# Designing a minibinder against the positively charged face of an AraC/XylS-type domain

## The target and its site

The target was an HTH AraC/XylS-type domain-containing protein from Actinomycetes, a member of a family best known for transcription regulators that bind DNA through helix-turn-helix motifs. The sequence may represent one domain of a larger protein.

Target sequence: MHLIRADHGAEAAERMARLAIAAPIRRGHQPQVVDRPVPARGAGLADTRAWALRRLDQPVGLTDLARHAHTSLRTLTRQFRAETGHPPLQWLLQQRIGRAELLLETTDLAVERIARDSGLGTADSLRRHMMRYRGVTPSAYRAAHRTPRQASSPAG

The site addressed here is mostly helical and rich in arginine. Arg74, Arg78 and Arg81 lie along one part of it, and Arg96, Arg128 and Arg132 along another. Between them are less polar surfaces formed by Leu62, Leu73, Pro87, Leu89 and Leu93. A binder must therefore answer a good deal of positive charge while also covering greasy patches.

The starting design was a minibinder of 85 residues whose three helices all contributed to the interface.

Starting design: MSLSASDRDARYYRRKFQEAARQLERALEASDVDDDDELDREIDRLAEEFFDSLFRDPRSYDYRYEFDEAFERVMERLSRRRRRR

Structure prediction before any mutation:
Amino acid sequence: MHLIRADHGAEAAERMARLAIAAPIRRGHQPQVVDRPVPARGAGLADTRAWALRRLDQPVGLTDLARHAHTSLRTLTRQFRAETGHPPLQWLLQQRIGRAELLLETTDLAVERIARDSGLGTADSLRRHMMRYRGVTPSAYRAAHRTPRQASSPAG
Amino acid sequence: MSLSASDRDARYYRRKFQEAARQLERALEASDVDDDDELDREIDRLAEEFFDSLFRDPRSYDYRYEFDEAFERVMERLSRRRRRR
Repeated sequence: MHLIRADHGAEAAERMARLAIAAPIRRGHQPQVVDRPVPARGAGLADTRAWALRRLDQPVGLTDLARHAHTSLRTLTRQFRAETGHPPLQWLLQQRIGRAELLLETTDLAVERIARDSGLGTADSLRRHMMRYRGVTPSAYRAAHRTPRQASSPAG
Repeated sequence: MSLSASDRDARYYRRKFQEAARQLERALEASDVDDDDELDREIDRLAEEFFDSLFRDPRSYDYRYEFDEAFERVMERLSRRRRRR
């Protein structure tokens, strides 16, 4: 139990998290249902996407997705692009940015905490990705979307 | 300077990922694999080695999306030349 919490290095924690994520779904409990009808129209990876969405705050990576989907990295990348228009990590990044935007709109949490809760790591990483893909910083996004608290208008 | 430091990190990791992708491609060219399923397995094996190496530094995880771009380019090239006679 000491291994992860205290964390002497994000490296160890990330490695352990990657191993933990890659292992449990396929081995222990399976319900690996090969024959599922639901997502006929683009669906080969729908279960894998749902699995990843439940783990946005964890360091899910490309090999974790491929292992969950029981496919090669080449096939995973091709199918993700066909089904979503994006390669897998880019798709995941967009989901994480969306979660961060929701937290910026609906909470007063500090940007550093939002970065962690949305799986983007540090505030700097969140800022970098929001600037690249949304054109705004987290602080500017929050200012534009927050509910006015002091409807004041103290005139100046 | 902190903007410049963040830009340097992004360029450094992009360069590292591009180099790893080239090394993966060279390793596959040196490999004696001509079956598609075996090629996929070898790609996965080598990519996993490169992932382990790249993510030894925890900061590299923040740049994993840049890796995805470089990796996809290699996969496209390998798809075009996967069958040689």

In its modelled complex, binder Asp36 and Asp40 formed salt bridges with target Arg74, and binder Asp44 lay against Ser72. Binder Tyr65 sat among Leu89, Leu93 and His129 and hydrogen-bonded to Arg96. Some binder arginines were less well placed: Arg14, Arg64 and Arg82 each lay near a target arginine.

Both structures and outcomes were computed, not measured: the binding labels rest on interface scores taken from predicted structures. Each step below was compared with the best design so far, called the parent.

## Helix 3 at the Pro87–Gln90 segment

The first step made a single mutation, Asp68Glu. Its effect on binding was predicted to be strongly positive. Residue 68 lies on binder helix 3, where Asp68 had rested against target Pro87 and Leu89. Glu68 kept those contacts, added Pro88, and its side chain hydrogen-bonded to the backbone of Leu89 and Gln90, while the binder as a whole settled into a shifted pose. Glutamate carries the same charge as aspartate on a side chain one carbon longer, and that extra reach probably allowed the new hydrogen bonds. Asp68Glu was carried forward into the new parent.

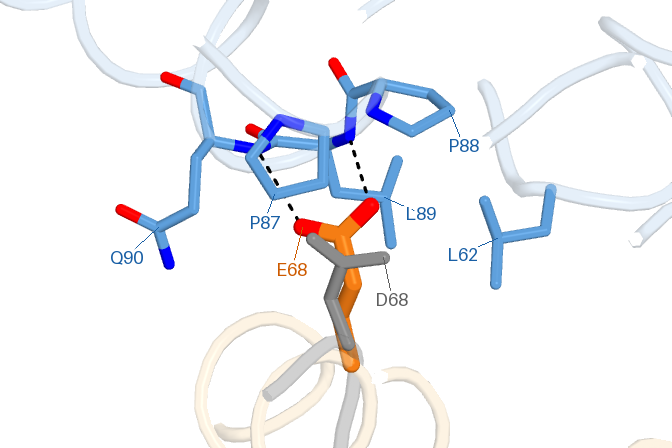
Close-up of Asp68Glu, with the old side chain in gray, the new one in orange and target residues Leu62, Pro87, Pro88, Leu89 and Gln90 in blue. In every panel, a dashed line is a polar contact in that particular model; some don't hold up in repeat predictions, and the text doesn't count them.

## Helices 1 and 3 around Arg128 and Arg132

The next step was Ala10Arg, on binder helix 1. Once it was introduced, the binder became, by prediction, a weaker binder. Ala10 had only grazed target Arg128, and Arg10 made no lasting contact with the target at all. Nearby, binder Tyr63 no longer lay against Arg128 and Asp62 lost a hydrogen bond from its backbone to the same residue, though Asp62 now rested on Ser125. A bulky, positively charged side chain was probably ill suited to a place so close to a target arginine. The parent was unchanged.

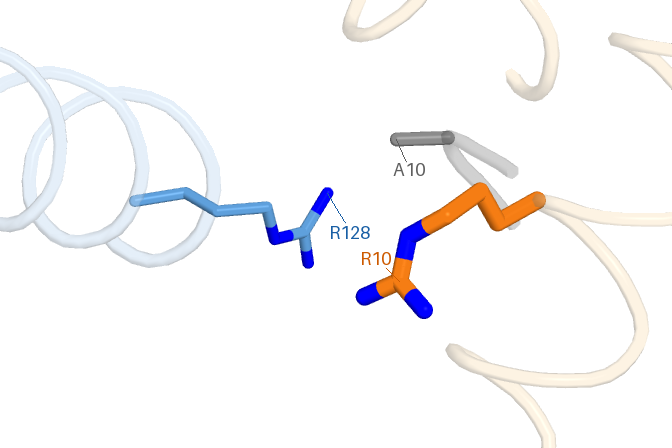
Close-up of Ala10Arg beside target residue Arg128.

Four mutations were then made together: Arg14Lys/Leu39Gly/Ile43Thr/Glu69Lys. Benchmarked against the parent, this variant ranked lower for predicted binding. On helix 3, Glu69 had formed a salt bridge with target Arg132, and Lys69 instead placed a positive charge near it. On helix 2, Ile43 had covered part of Arg74, a contact that Thr43 did not keep, and the slight touch of Leu39 on Arg74 also vanished. Arg14, previously close to Arg132, lost its contact as lysine. Elsewhere, the hydrogen bond from Asp40 to Ser72 and the salt bridge from Glu66 to Arg128 disappeared. Replacing attraction with repulsion at position 69 is a plausible contributor, but the four mutations cannot be separated. None was kept.

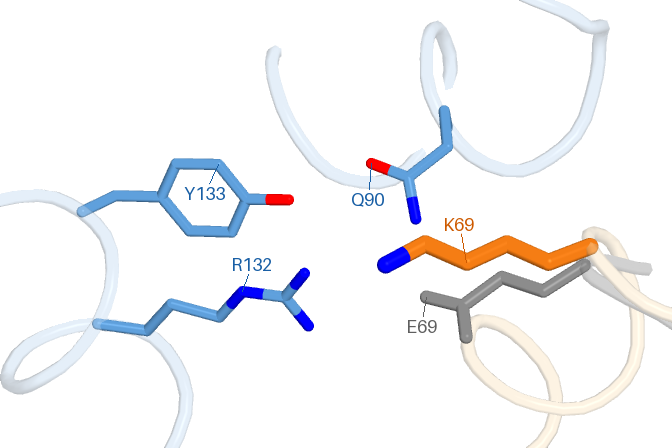
Close-up of Glu69Lys with target residues Gln90, Arg132 and Tyr133.

The following step paired Ala10Gln with Tyr63Trp. The effect of Ala10Gln/Tyr63Trp on binding was predicted to be negative. Gln10 touched target Arg128 as lightly as Ala10 had, and Trp63 still lay against Arg128 as Tyr63 had. Binder Asp62 gained a hydrogen bond to Ser125 and a salt bridge with Arg128, but lost its backbone hydrogen bond to Arg128, and binder Phe51 came away from Leu62. With gains and losses on both sides, the contacts do not clearly explain the result. The parent stayed as it was.

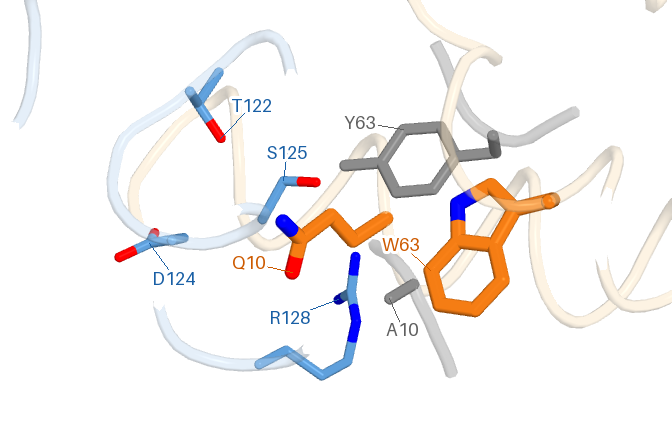
Close-up of Ala10Gln and Tyr63Trp, with the old binder laid onto the new pose and target residues Thr122, Asp124, Ser125 and Arg128 drawn.

## Helix 3 along Arg74, Thr77 and Arg81

Another group of four came next: Asp37Ala/Tyr61Gln/Met75Leu/Glu76Arg. Once these were introduced, the binder became a tighter binder, according to the prediction. Leu75 kept the packing of Met75 against target Arg74 and extended it to Thr77. Tyr61 had leaned on Pro59 and hydrogen-bonded to the backbone of Val60, whereas Gln61 only grazed Pro59. Arg76 came near Arg81, an apparently unfavorable pairing of like charges, where Glu76 had made only slight contact. Position 37 did not touch the target in either design. The added packing of Leu75 is the only clear gain among the contacts and may have helped, but the group was not taken apart. All four mutations entered the parent.

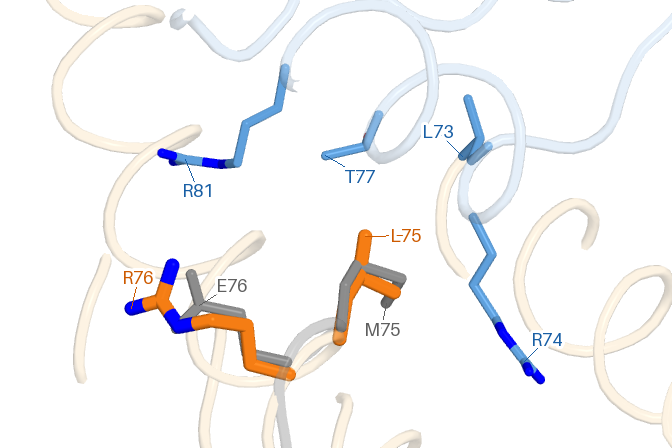
Close-up of Met75Leu and Glu76Arg with target residues Leu73, Arg74, Thr77 and Arg81.

Ser31Ala/Glu72Asp followed. Benchmarked against the parent, this variant ranked equally for predicted binding. Ser31 lies in a binder loop away from the target, and alanine there was equally remote. On helix 3, Glu72 had rested against target Thr77 and Pro87 while forming a salt bridge with Arg81. The shorter Asp72 gave up the packing but held the salt bridge. Keeping the negative charge opposite Arg81 probably offset the lost packing. Neither mutation was carried forward.

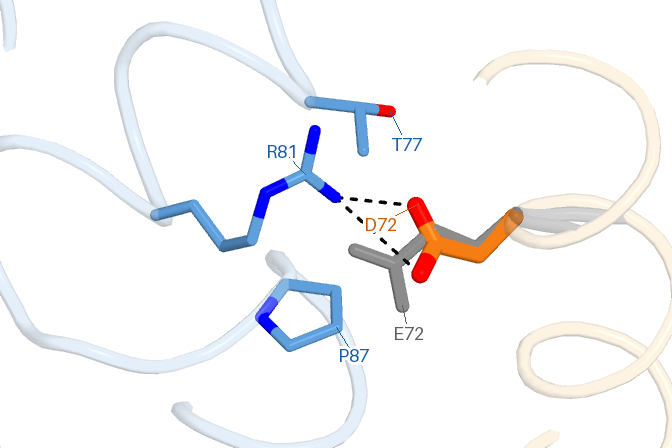
Close-up of Glu72Asp, with the old binder laid onto the new pose and target residues Thr77, Arg81 and Pro87 drawn.

## Both ends of the helix 2 and helix 3 surface

The next pair was Asp36Phe/Gln61Met. Its effect on binding was predicted to be negative. In the parent, binder Asp36 only grazed target Arg74 and Gln61 only grazed Pro59, and neither replacement made a steady contact. The pose shifted, and several polar contacts went with it: the hydrogen bond from Asp40 to Ser72, the salt bridge from Glu69 to Arg132, and the contact of Ser6 with Asp124. Asp62 gained a hydrogen bond to Ser125. Phenylalanine cannot offer Arg74 the negative charge that aspartate can, which may have contributed. The parent was retained.

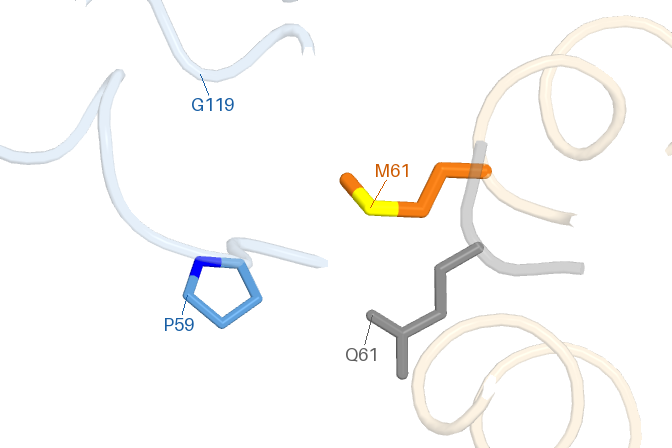
Close-up of Gln61Met with target residues Pro59 and Gly119.

Arg64Leu was then tried alone. Once it was introduced, the binder became a weaker binder in the model's estimate. Arg64 on helix 3 had lain against target Leu89 with its charge near Arg96. Leu64 kept the contact with Leu89 and removed the clash of charges, a change that looks favorable in isolation. However, the salt bridge from Glu66 to Arg128, the backbone hydrogen bond from Asp62 to Arg128 and the contact of Ser6 with Asp124 were all lost, while Asp62 gained a hydrogen bond to Ser125. Those losses probably outweighed the local relief. Arg64 remained in the parent.

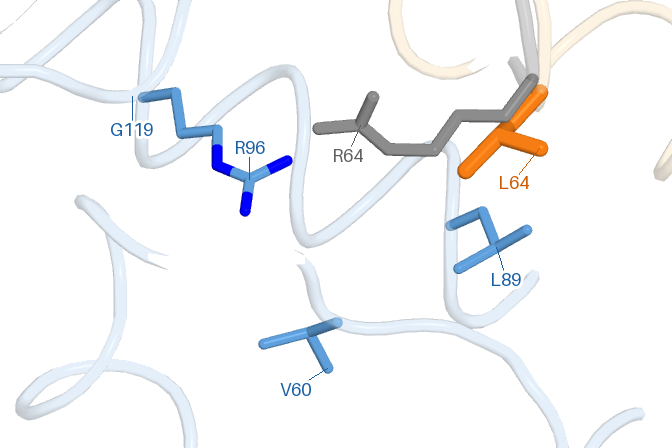
Close-up of Arg64Leu with target residues Val60, Leu89, Arg96 and Gly119.

## The helix 3 core

Ala10Arg/Ala47Glu/Tyr65His/Glu72Phe changed four positions at once. Benchmarked against the parent, this variant ranked far lower for predicted binding. In the parent, Tyr65 packed among target Leu89, Leu93 and His129 and hydrogen-bonded to Arg96, while Glu72 touched Thr77 and Pro87 and paired with Arg81. Ala10 and Ala47 made only slight contacts, with Arg128 and Leu73. For the variant, no dependable arrangement of the complex was predicted, so its new contacts cannot be read. Phe72 could not have replaced the charge of Glu72, a possible factor among four. The parent was unchanged.

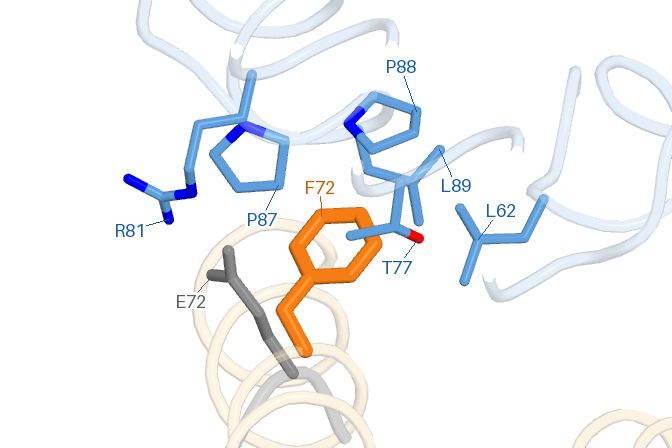
Close-up of Glu72Phe, with the variant laid onto the earlier design's pose and target residues Leu62, Thr77, Arg81, Pro87, Pro88 and Leu89 drawn.

The next step combined Phe50Tyr/Arg64Leu/Arg73Gly/Ser79Asp. The effect of this combination on binding was predicted to be positive. On helix 3, Ser79 had only brushed target Arg74, whereas Asp79 formed a salt bridge with it. Leu64 again kept its contact with Leu89 without a charge near Arg96. Positions 50 and 73 touched nothing on the target before or after. In the shifted pose, Asp62 gained a salt bridge with Arg128 and a hydrogen bond to Ser125, and Tyr65 came to rest on Arg132, although Ser6 lost its contact with Asp124. A negative charge facing Arg74 is a sensible reason for improvement, but the step does not isolate it. Arg64Leu, unfavorable alone, was evidently acceptable in this company. All four mutations were carried forward.

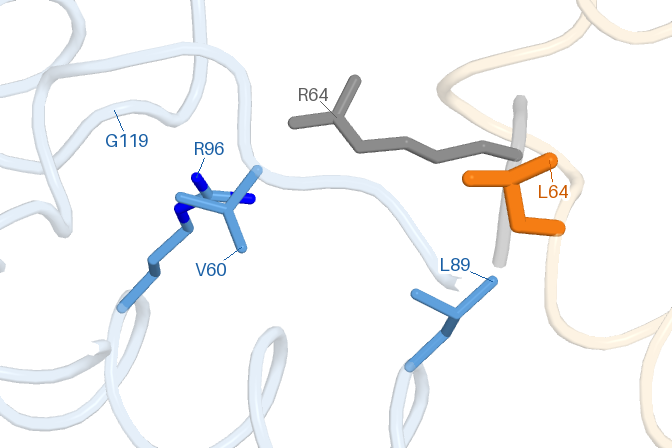
Close-up of Arg64Leu, one of the four combined mutations, with target residues Val60, Leu89, Arg96 and Gly119.

Leu39Tyr/Glu48Thr/Tyr65Ile/Phe71Val was tried on this new parent. Once these were introduced, the binder became a far weaker binder by prediction. Tyr65 had lain against target Arg132, while Ile65 turned to Gln90 and Leu93. Phe71 had covered Leu73, and the smaller Val71 lost that contact. Tyr39 and Thr48 made only slight contacts, with Arg74 and Thr63. The pose shifted, and binder Phe55 gained contact with Gly61. The loss of two aromatic side chains from helix 3 probably mattered, though their shares are unknown. Nothing was kept.

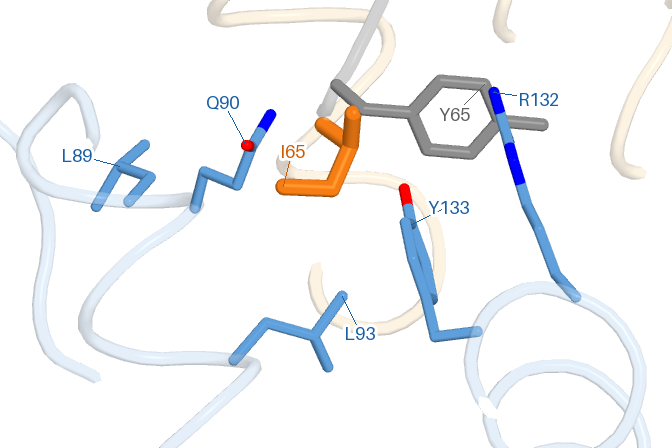
Close-up of Tyr65Ile with target residues Leu89, Gln90, Leu93, Arg132 and Tyr133.

Glu72Ala was a single mutation. Benchmarked against the parent, it ranked far lower for predicted binding. Glu72 had rested on target Thr77 and Pro87 and formed a salt bridge with Arg81, but Ala72 only grazed Arg81. The pose shifted, and a new salt bridge from Glu66 to Arg132 did not make up the difference. The short, uncharged alanine probably left Arg81 without a needed partner. Glu72 stayed in the parent.

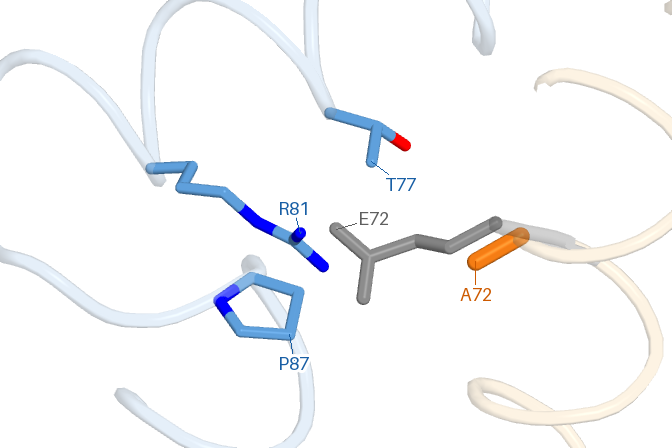
Close-up of Glu72Ala with target residues Thr77, Arg81 and Pro87.

## The Arg128 corner and the outer helix 1 face

Ser6Thr/Asp62Lys altered the corner near Arg128. The effect of this pair on binding was predicted to be strongly negative. Ser6 had hydrogen-bonded to target Arg128, and Asp62 had formed a salt bridge with it and a hydrogen bond to Ser125. Thr6 held no steady contact, Lys62 merely skimmed Arg128 and His129, and the pose shifted. Putting a positive charge where a negative one had faced Arg128 probably contributed, though the pair was not separated. The parent was retained.

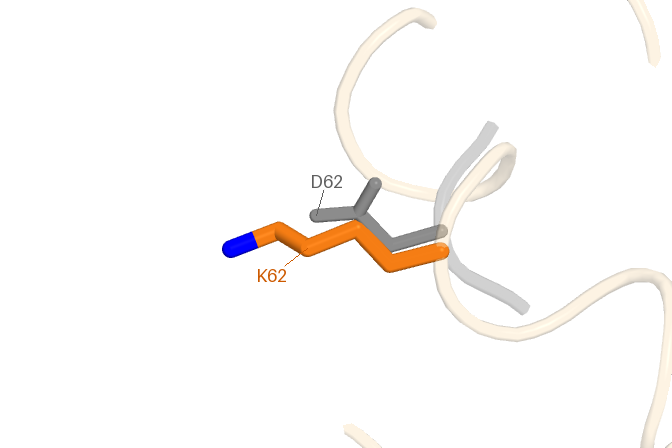
Close-up of Asp62Lys, with the old binder laid onto the new pose and no target residue close enough to be drawn.

Ser2Pro/Glu72Asp came next. Once these were introduced, the binder became a tighter binder, again as a prediction. Position 2, in a loop, did not touch the target in either form. Asp72 kept the salt bridge with target Arg81 and the contact with Pro87, giving up only Thr77. In the shifted pose, Ser6 met Asp124, Ala10 lay against Arg128 and Asp40 hydrogen-bonded to Thr75. In exchange, Asp62 lost its contacts with Ser125 and Arg128, and Leu64 came away from Leu89. Why the balance was favorable is not clear from these contacts, but retaining an acid opposite Arg81 is at least consistent with it. Both mutations entered the parent.

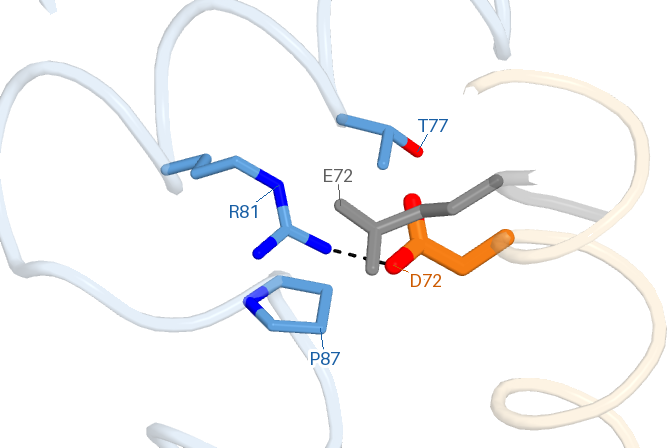
Close-up of Glu72Asp with target residues Thr77, Arg81 and Pro87.

Tyr12Arg, on helix 1, was tested on that parent. Benchmarked against it, the variant ranked equally for predicted binding. Neither Tyr12 nor Arg12 contacted the target, which probably explains the small consequence even though the pose shifted. The mutation was not adopted.

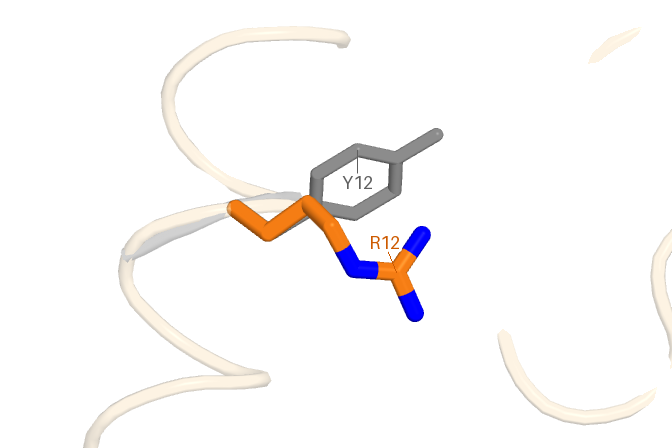
Close-up of Tyr12Arg, with no target residue close enough to be drawn.

## The resulting interface

The best design was therefore the one reached with Ser2Pro/Glu72Asp, which also carried Asp68Glu, Asp37Ala, Tyr61Gln, Met75Leu, Glu76Arg, Phe50Tyr, Arg64Leu, Arg73Gly and Ser79Asp. It was predicted to bind far better than the starting design, with a confidently modelled interface.

Final design: MPLSASDRDARYYRRKFQEAARQLERALEASDVDDDAELDREIDRLAEEYFDSLFRDPRSQDYLYEFEEAFDGVLRRLDRRRRRR

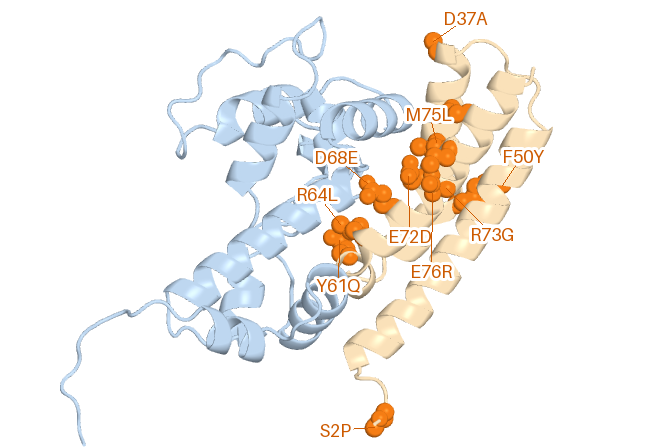
The whole final complex, with the target in pale blue, the binder in pale orange and the side chains that differ from the start shown as orange spheres.

## What this target wants from a binder

The predictions favor acids facing the target's arginines. In the final model, binder Asp36, Asp40 and Asp79 paired with Arg74, Asp79 also reached Arg78, Asp72 paired with Arg81, and Glu66 with Arg128. Position 72 gave the clearest lesson: alanine alone was far worse, whereas aspartate was neutral in one pair and favorable in another. Position 68 favored glutamate over aspartate, with a side chain long enough to reach the backbone of Leu89 and Gln90.

Between the charges, the interface called for packing. Tyr65 covered Leu89, Leu93 and His129 and hydrogen-bonded to Arg96, Phe71 covered Leu62 and Leu73, and Leu75 lay along Arg74 and Thr77. Both groups of mutations that replaced Tyr65 were far worse, so keeping it is the cautious choice, although its own share was never isolated.

New positive charge near Arg128 or Arg132 is best avoided: Ala10Arg was unfavorable alone, and Glu69Lys and Asp62Lys each appeared in unfavorable combinations. The rule is not absolute, since Arg76 sat near Arg81 in the final design. Small residues suited the helix 1 edge, where Ser6 and Ala10 met Asp124 and Arg128. Finally, context counted: Arg64Leu was unfavorable alone yet part of a favorable combination, so a mutation here is best judged again whenever its surroundings change.